# Changing a nanobody against a bacterial PIN-family toxin

Target, a putative PIN-family toxin component of a toxin-antitoxin system: MKIVIDTNVVFAALKSQRGASFKLISLLSSERFSIAISVPLVIEYEAILKRGRLSTAITEKDIADFIDFFCYIGDQQEIFFLWRPFLPDSGDDHILEVAVASNCDAIVTYNKRHFKNVEKFGIRVLDPKEFLIELGVIL

Starting nanobody: EVQLVESGGGLVQTGGSLRLSCTASGSISSFLQIGWYRQVPGTQYELVAGILIFGIIYYEDSVKGRFTISRDNAKNTLYLQMNSLKPEDTGMYYCAGPPRRGRSYSWGQGTQVTVSS

Structure prediction before any mutation:
């Protein structure tokens, strides 16, 4: 199963170690699922994490280490790189574009309302808890 | 590939202490997260204590206040100090985690901890 992880999920994992988002992110490299990424998406991850950590004991090195790992294991979508960096003005369109271009099974997000009608691309929209239930990791 | 080797297990009485060690063949800092897993009889491995993503230290509720995880980067070693041991702590303990440059977890061979009444 291949997914795209929305930035709000990565942010929630930073803020709470007892939530579904943190459990999802802790299962990276566990061979239960794979992720798709793009340069714009990773830039958003880094920006939100660097801002979010300022109210925590989490260091910039911790953020850099996570971003490096995410980039290493992620299936980087080359179509965005090969064609020129054209980004639509919508903050959510690039997430759908990665999911479509990488043939992802799902987008994992807390903002499901932002991804209406993506089912026509064969892509499901799940929150982190729904995804973990589908993996059989929680009930 | 970074290999992990556990040691320090053994037989101890209730209330006793053990210190588990996990030595990496390369750099222990090459792991994004690393922890101690215990095999629950007839089920999956469960994380007992870990140094997780974002540098967060985790303990399973049943071991909080009794177990202490630490890492010595100079010695390439992860430690688990286990105090006030109970018979319920008996099991095979594994050191494991994803390397920063790996697509799967690296696992040690395990070290047996047995706590007698």

The site is largely helical, with a hydrophobic stretch including target F22, F66, F69, Y72 and I73, bordered by acidic D65 and a polar loop around S29. All structures and binding outcomes here come from computation, not experiment. Residues are numbered sequentially along each chain, without an antibody numbering scheme. Each candidate is built on, and compared with, the best design so far, called the template.

Candidate 1 is Y58F+Y105N. Binder Y58 in CDR2 has no steady contact, while Y105 in CDR3 hydrogen-bonds to the backbone of target S26 and rests on S29. The pair leaves the nanobody a much weaker predicted binder. No reliable pose emerges, and neither change can be blamed alone.

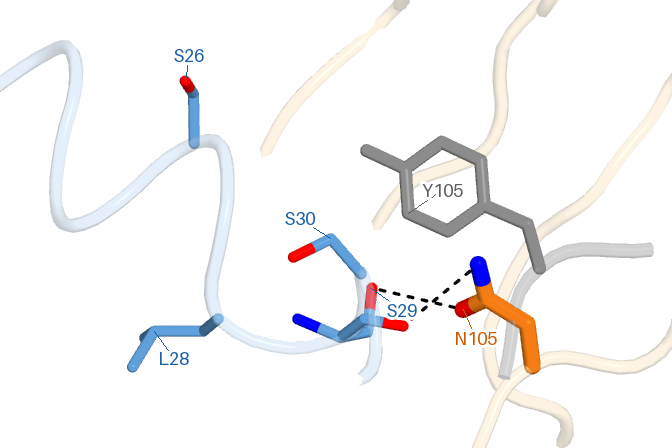
Y105N beside target S26, L28, S29 and S30, with the old side chain gray, the new one orange and target residues blue. Throughout, dashed lines are the polar contacts of just the one model drawn; the text goes by what most predictions agree on, which may be fewer bonds.

Candidate 2 is L52I+F54G, both in CDR2. Binder L52 lies against target F22, and F54 against L14, L49, I58, I63 and F66. These substitutions sharply reduce predicted affinity. The placement becomes uncertain, perhaps because this starting pose depends on the ring's hydrophobic contacts, though the changes are not separated.

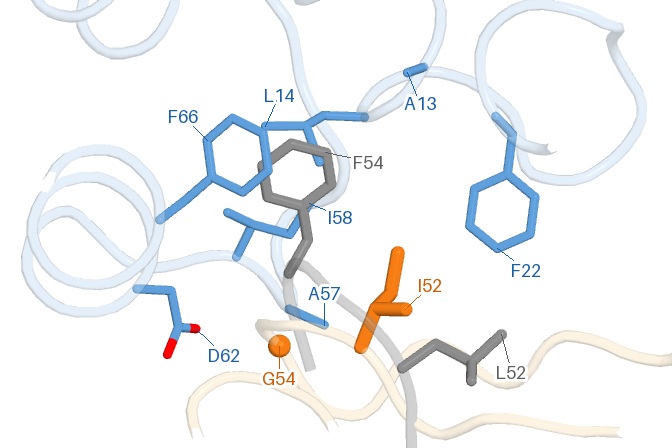
F54G and L52I near target L14, F22, I58 and F66.

Candidate 3 is R101G. This CDR3 arginine leans on target Y72 and hydrogen-bonds to it through its own backbone. The outcome is a large loss of predicted binding, with no dependable pose. Glycine removes the packing and loosens the backbone, which this particular template may not tolerate.

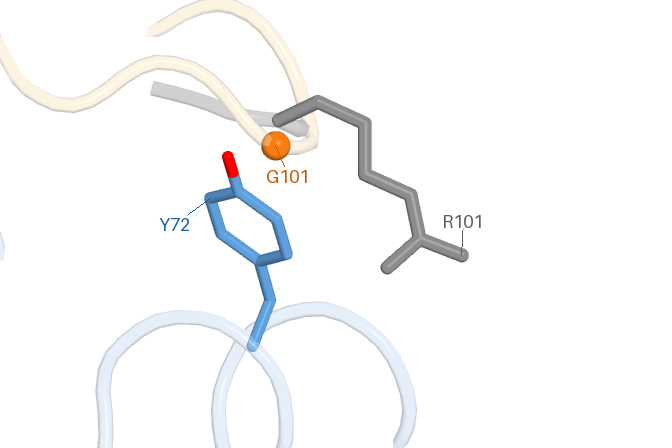
R101G, laid onto the template's pose, beside target Y72.

Candidate 4 is R103K+S104T, in CDR3. Both original residues make backbone hydrogen bonds to target S29. Binder R103 also bonds to the backbone of target Y72 and I73, and binder S104 touches target E31. The variant is predicted to underperform the template badly and finds no clear pose. Lysine keeps the charge but offers fewer hydrogen-bond donors, and threonine's branch could strain the loop.

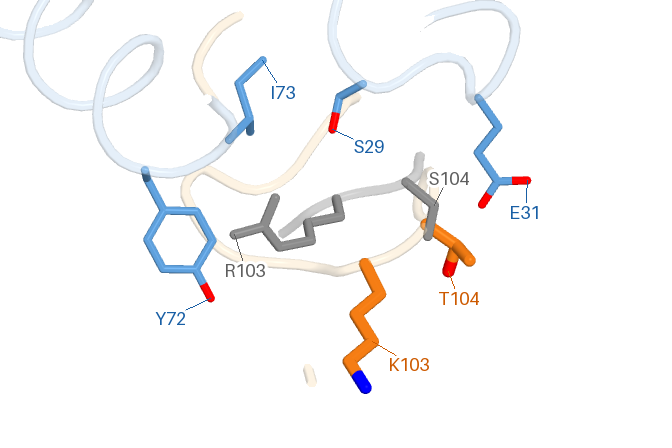
R103K and S104T, laid onto the template's pose, near target S29, E31, Y72 and I73.

Candidate 5 is G55P+R100G. Binder G55 in CDR2 grazes target D62, while R100 in CDR3 forms a salt bridge with target D65, close to the like-charged K61. The pair renders the binder far less potent in the model, without a trustworthy pose. The missing salt bridge or proline's rigid backbone could be responsible.

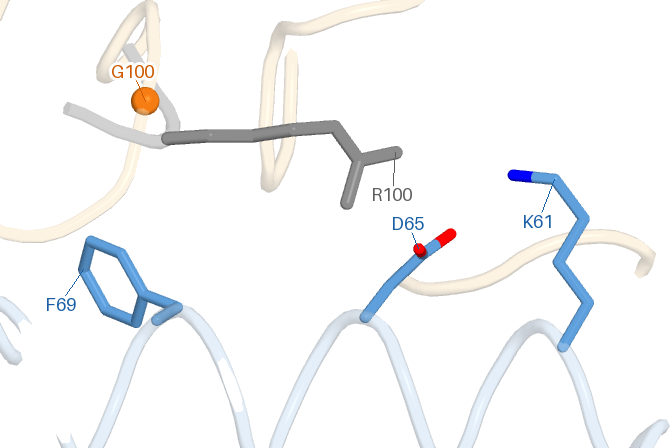
R100G, laid onto the template's pose, near target K61, D65 and F69.

Candidate 6 is L32Y+G102S. Binder L32 in CDR1 nestles against target D65 and F69, and the backbone of G102 in CDR3 bonds to target S29. The pair appears detrimental to predicted binding. The pose is unresolved, so crowding by tyrosine is only a guess.

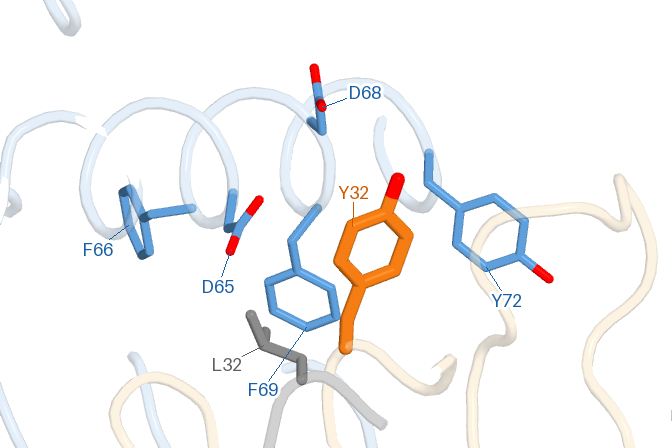
L32Y among target D65, F66, D68, F69 and Y72.

Candidate 7 is I56L+Y105N. Binder I56 in CDR2 contacts target Q17 and F22, and Y105 contacts target S26 and S29. The pair leaves the nanobody a stronger predicted binder and becomes the template. Binder L56 keeps the same partners, while N105 hydrogen-bonds to both the side chain and backbone of target S29.

The pose also shifts: binder framework residues Q44 and L47 reach target R32 and S26, respectively, while binder I53 leaves target F22 and I25. A small amide plausibly suits the polar loop, but Y105N was also in candidate 1, so its effect seems to depend on the accompanying change.

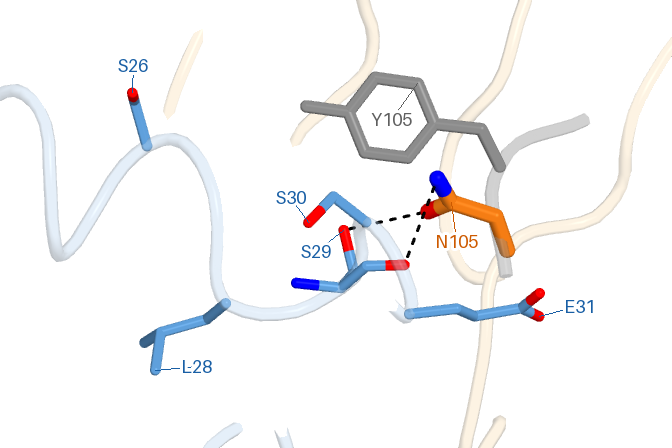
Y105N beside target S26, S29, S30 and E31.

Candidate 8 is F54G+R101G. Binder F54 now contacts target L14, I58, D62, I63 and F66, and R101 stacks against and hydrogen-bonds to target Y72. These substitutions enhance predicted affinity, and both are carried forward. The glycines make only glancing contacts, while binder I53 settles against target D62. Both changes featured in earlier losses, so the shifted pose may have made these large side chains dispensable, and removing them may let the loops fit better.

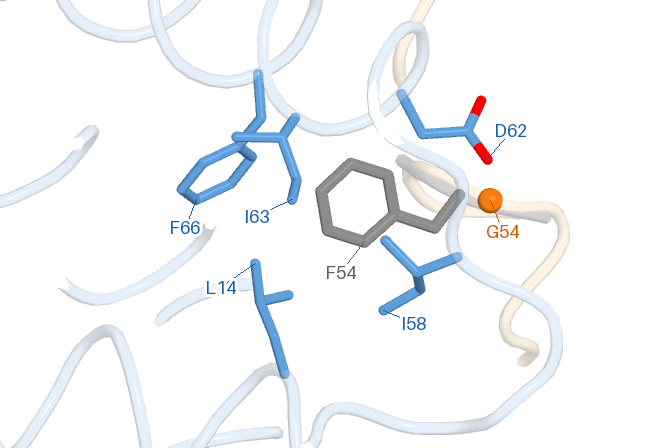
F54G near target L14, I58, D62, I63 and F66.

Candidate 9 is G102Q, at a CDR3 position that now only brushes target Y72 and I73. The outcome is a gain in predicted binding, and this becomes the template. Glutamine hardly touches the target either, but binder L32 gains target Y72, P98 gains I73, and Q33 bonds to the backbone of I25. Binder N105 loses one bond to target S29. The benefit is probably indirect, through the loop's shape.

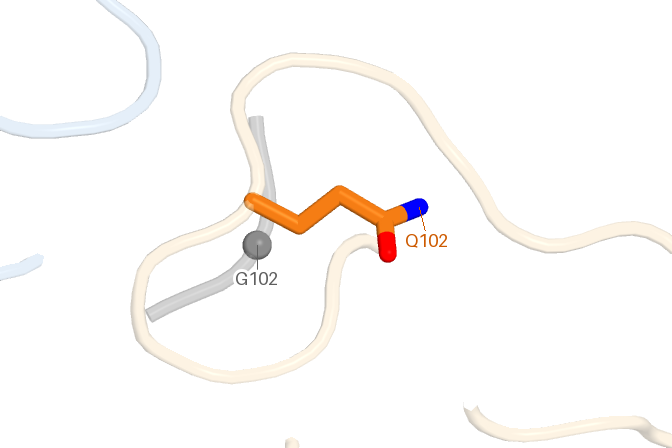
G102Q, with no target residue close enough to be drawn.

Candidate 10 is G101E+R103P. Binder G101 skims target Y72, and R103 rests on I73. The variant underperforms the template in predicted binding. Binder E101 reaches target Y72, but P103 gives up I73, and binder L32, Q33 and P98 each lose a contact. Proline may distort CDR3, although glutamate could share the blame.

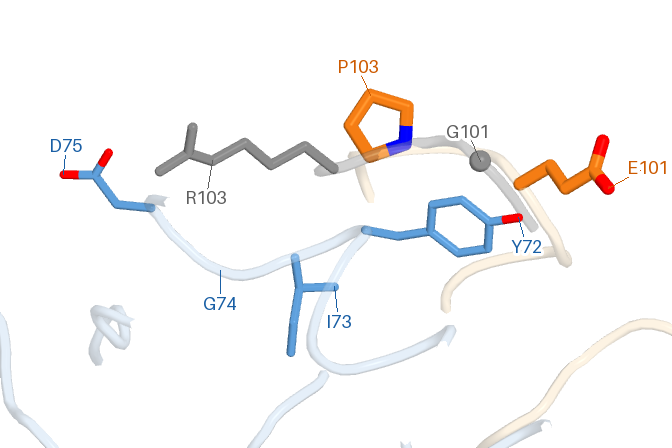
R103P and G101E near target Y72, I73, G74 and D75.

Candidate 11 is G54D+Q102F. Binder G54 makes faint contact with target A57 and D62, as Q102 does with Y72 and I73. The pair renders the binder less potent in the model. Binder D54 puts a negative charge beside target D62, a likely source of repulsion, and F102 finds no real packing to compensate.

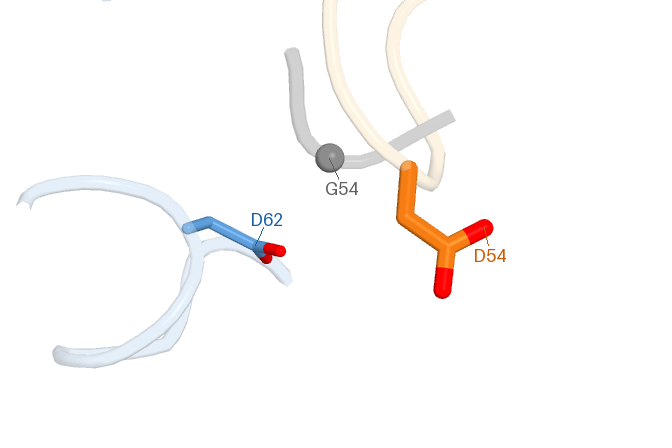
G54D beside target D62.

Candidate 12 is L52I, where the binder's leucine now touches target F22 and S26. The change appears inconsequential for predicted binding, so the template stays. Isoleucine keeps target S26 but loses F22, and binder Q33 trades a backbone partner, target S26 for S29. Either aliphatic shape seems adequate.

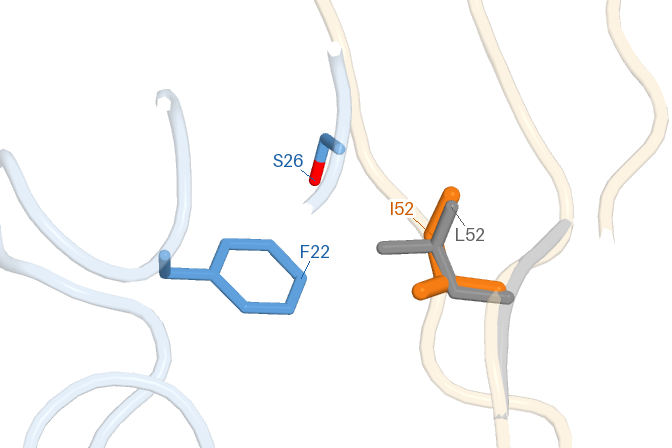
L52I beside target F22 and S26.

Candidate 13 is F31V+Y58F. Binder F31 in CDR1 has no lasting contact, while Y58 now lies across target F22, K23 and S26 and hydrogen-bonds to K23. The pair leaves an equally good predicted binder and is not kept. Binder V31 stays off the target, and F58 retains the packing without the bond, suggesting that the hydroxyl adds little here.

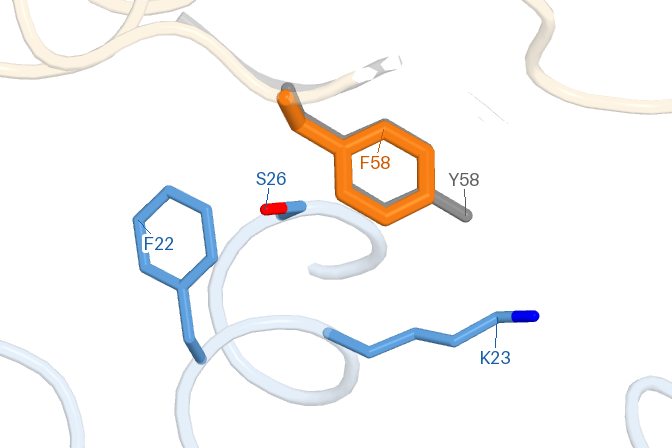
Y58F against target F22, K23 and S26.

Candidate 14 is L52I+Y58F, altering two binder residues that share target F22 and S26. The substitutions are neutral with respect to predicted affinity, and the template stands. Binder I52 again loses target F22, but the ring of F58 still covers it, which may explain the tolerance.

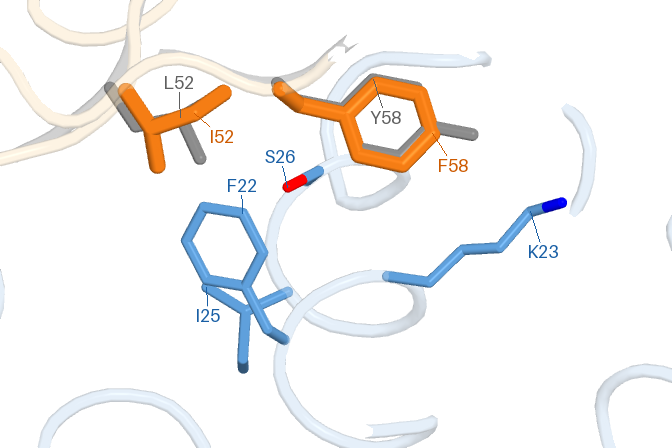
Y58F and L52I near target F22, K23, I25 and S26.

Candidate 15 is Y58G, at the binder tyrosine spanning target F22, K23 and S26. The outcome is a large loss of predicted binding. Glycine scarcely reaches target Q17 and F22, and binder L32, Q33 and Y37 lose contacts too. Since phenylalanine is tolerated in this template, the ring's packing is probably what matters.

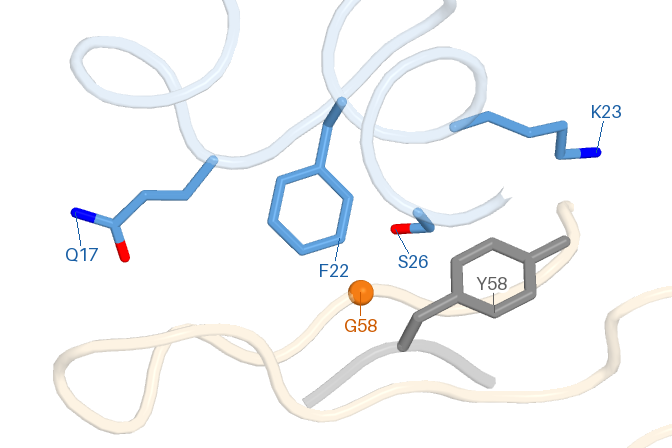
Y58G near target Q17, F22, K23 and S26.

Candidate 16 is L52I+P98A. Binder L52 touches target F22 and S26, and P98 in CDR3 sits among target S29, F69, Y72 and I73. The variant roughly matches the template in predicted binding and is not adopted. Binder I52 keeps both partners this time, while A98 makes only light contact. New hydrogen bonds, from binder S104 to target E31 and binder N105 to target S29, may offset the lost packing.

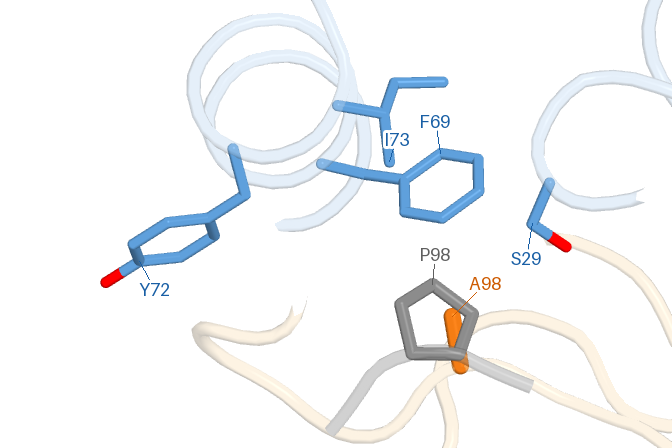
P98A among target S29, F69, Y72 and I73.

Candidate 17 is L52K+R100N. Binder L52 rests on target F22 and S26, and R100 now forms salt bridges with target D65 and D68. The pair renders the binder less potent in the model. Binder K52 keeps the packing and bonds to the backbone of target S26, but N100 loses both salt bridges. That is the likelier cause, though binder Q33 also loses its hydrogen bonds.

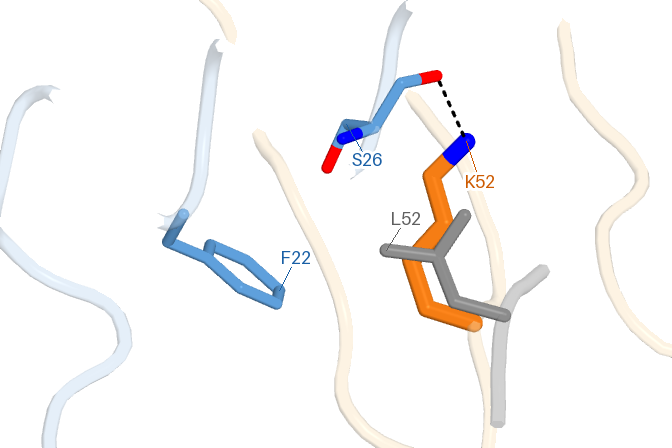
L52K beside target F22 and S26.

Candidate 18 is L32I+N105F. Binder L32 contacts target D65, F69 and Y72, while N105 hydrogen-bonds with target S29 and E31. The pair appears strongly detrimental to predicted binding. Binder I32 loses target Y72, and F105 lies on target S29 and S30 without those hydrogen bonds. A nonpolar ring probably suits this loop poorly, though isoleucine may contribute.

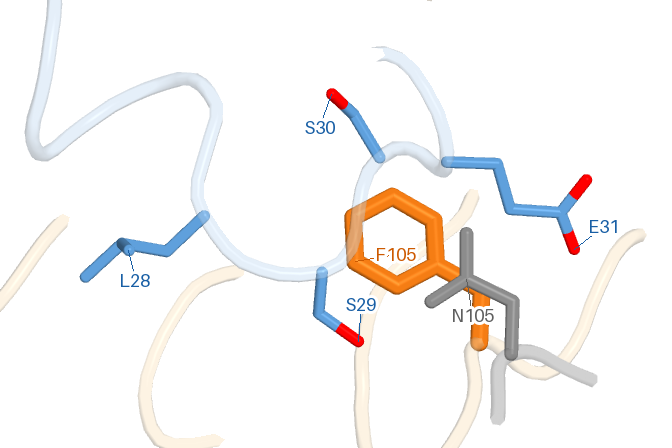
N105F beside target L28, S29, S30 and E31.

The best design overall is candidate 9, which carries F54G+I56L+R101G+G102Q+Y105N. It has a confidently modelled interface and is predicted to bind far better than the starting nanobody.

Final sequence: EVQLVESGGGLVQTGGSLRLSCTASGSISSFLQIGWYRQVPGTQYELVAGILIGGLIYYEDSVKGRFTISRDNAKNTLYLQMNSLKPEDTGMYYCAGPPRGQRSNSWGQGTQVTVSS

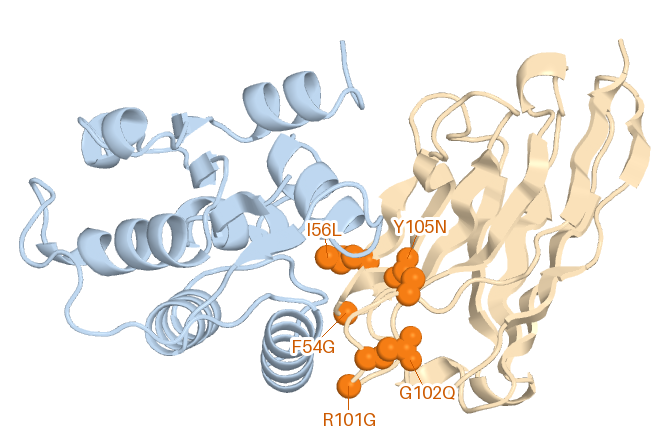
The final complex, with the target pale blue, the binder pale orange and the side chains that differ from the start as orange spheres.

For this target, the predictions most clearly favor an aromatic ring at binder position 58, over target F22, K23 and S26, supported by leucine or isoleucine at 52 and leucine at 56. Glutamine at 102 is favored over glycine, apparently for its effect on CDR3. On evidence from paired changes, they also favor arginine at binder 100 facing target D65 and D68, asparagine at 105 along the S29–E31 loop, and glycines at 54 and 101 once the pose has shifted.

Binder L32, P98 and R103 cover the target's F69, Y72 and I73 patch, although alanine appears tolerable at 98. Binder Q33 bonds to the target backbone, and framework residues Y37, Q44, Y45, L47 and W107 extend the interface.

The predictions argue against removing the ring at binder 58 and, less certainly, against an acid at 54, an uncharged residue at 100, proline at 103 or phenylalanine at 105. These preferences belong to the final pose, since a change that loses on one template can be part of a gain on another.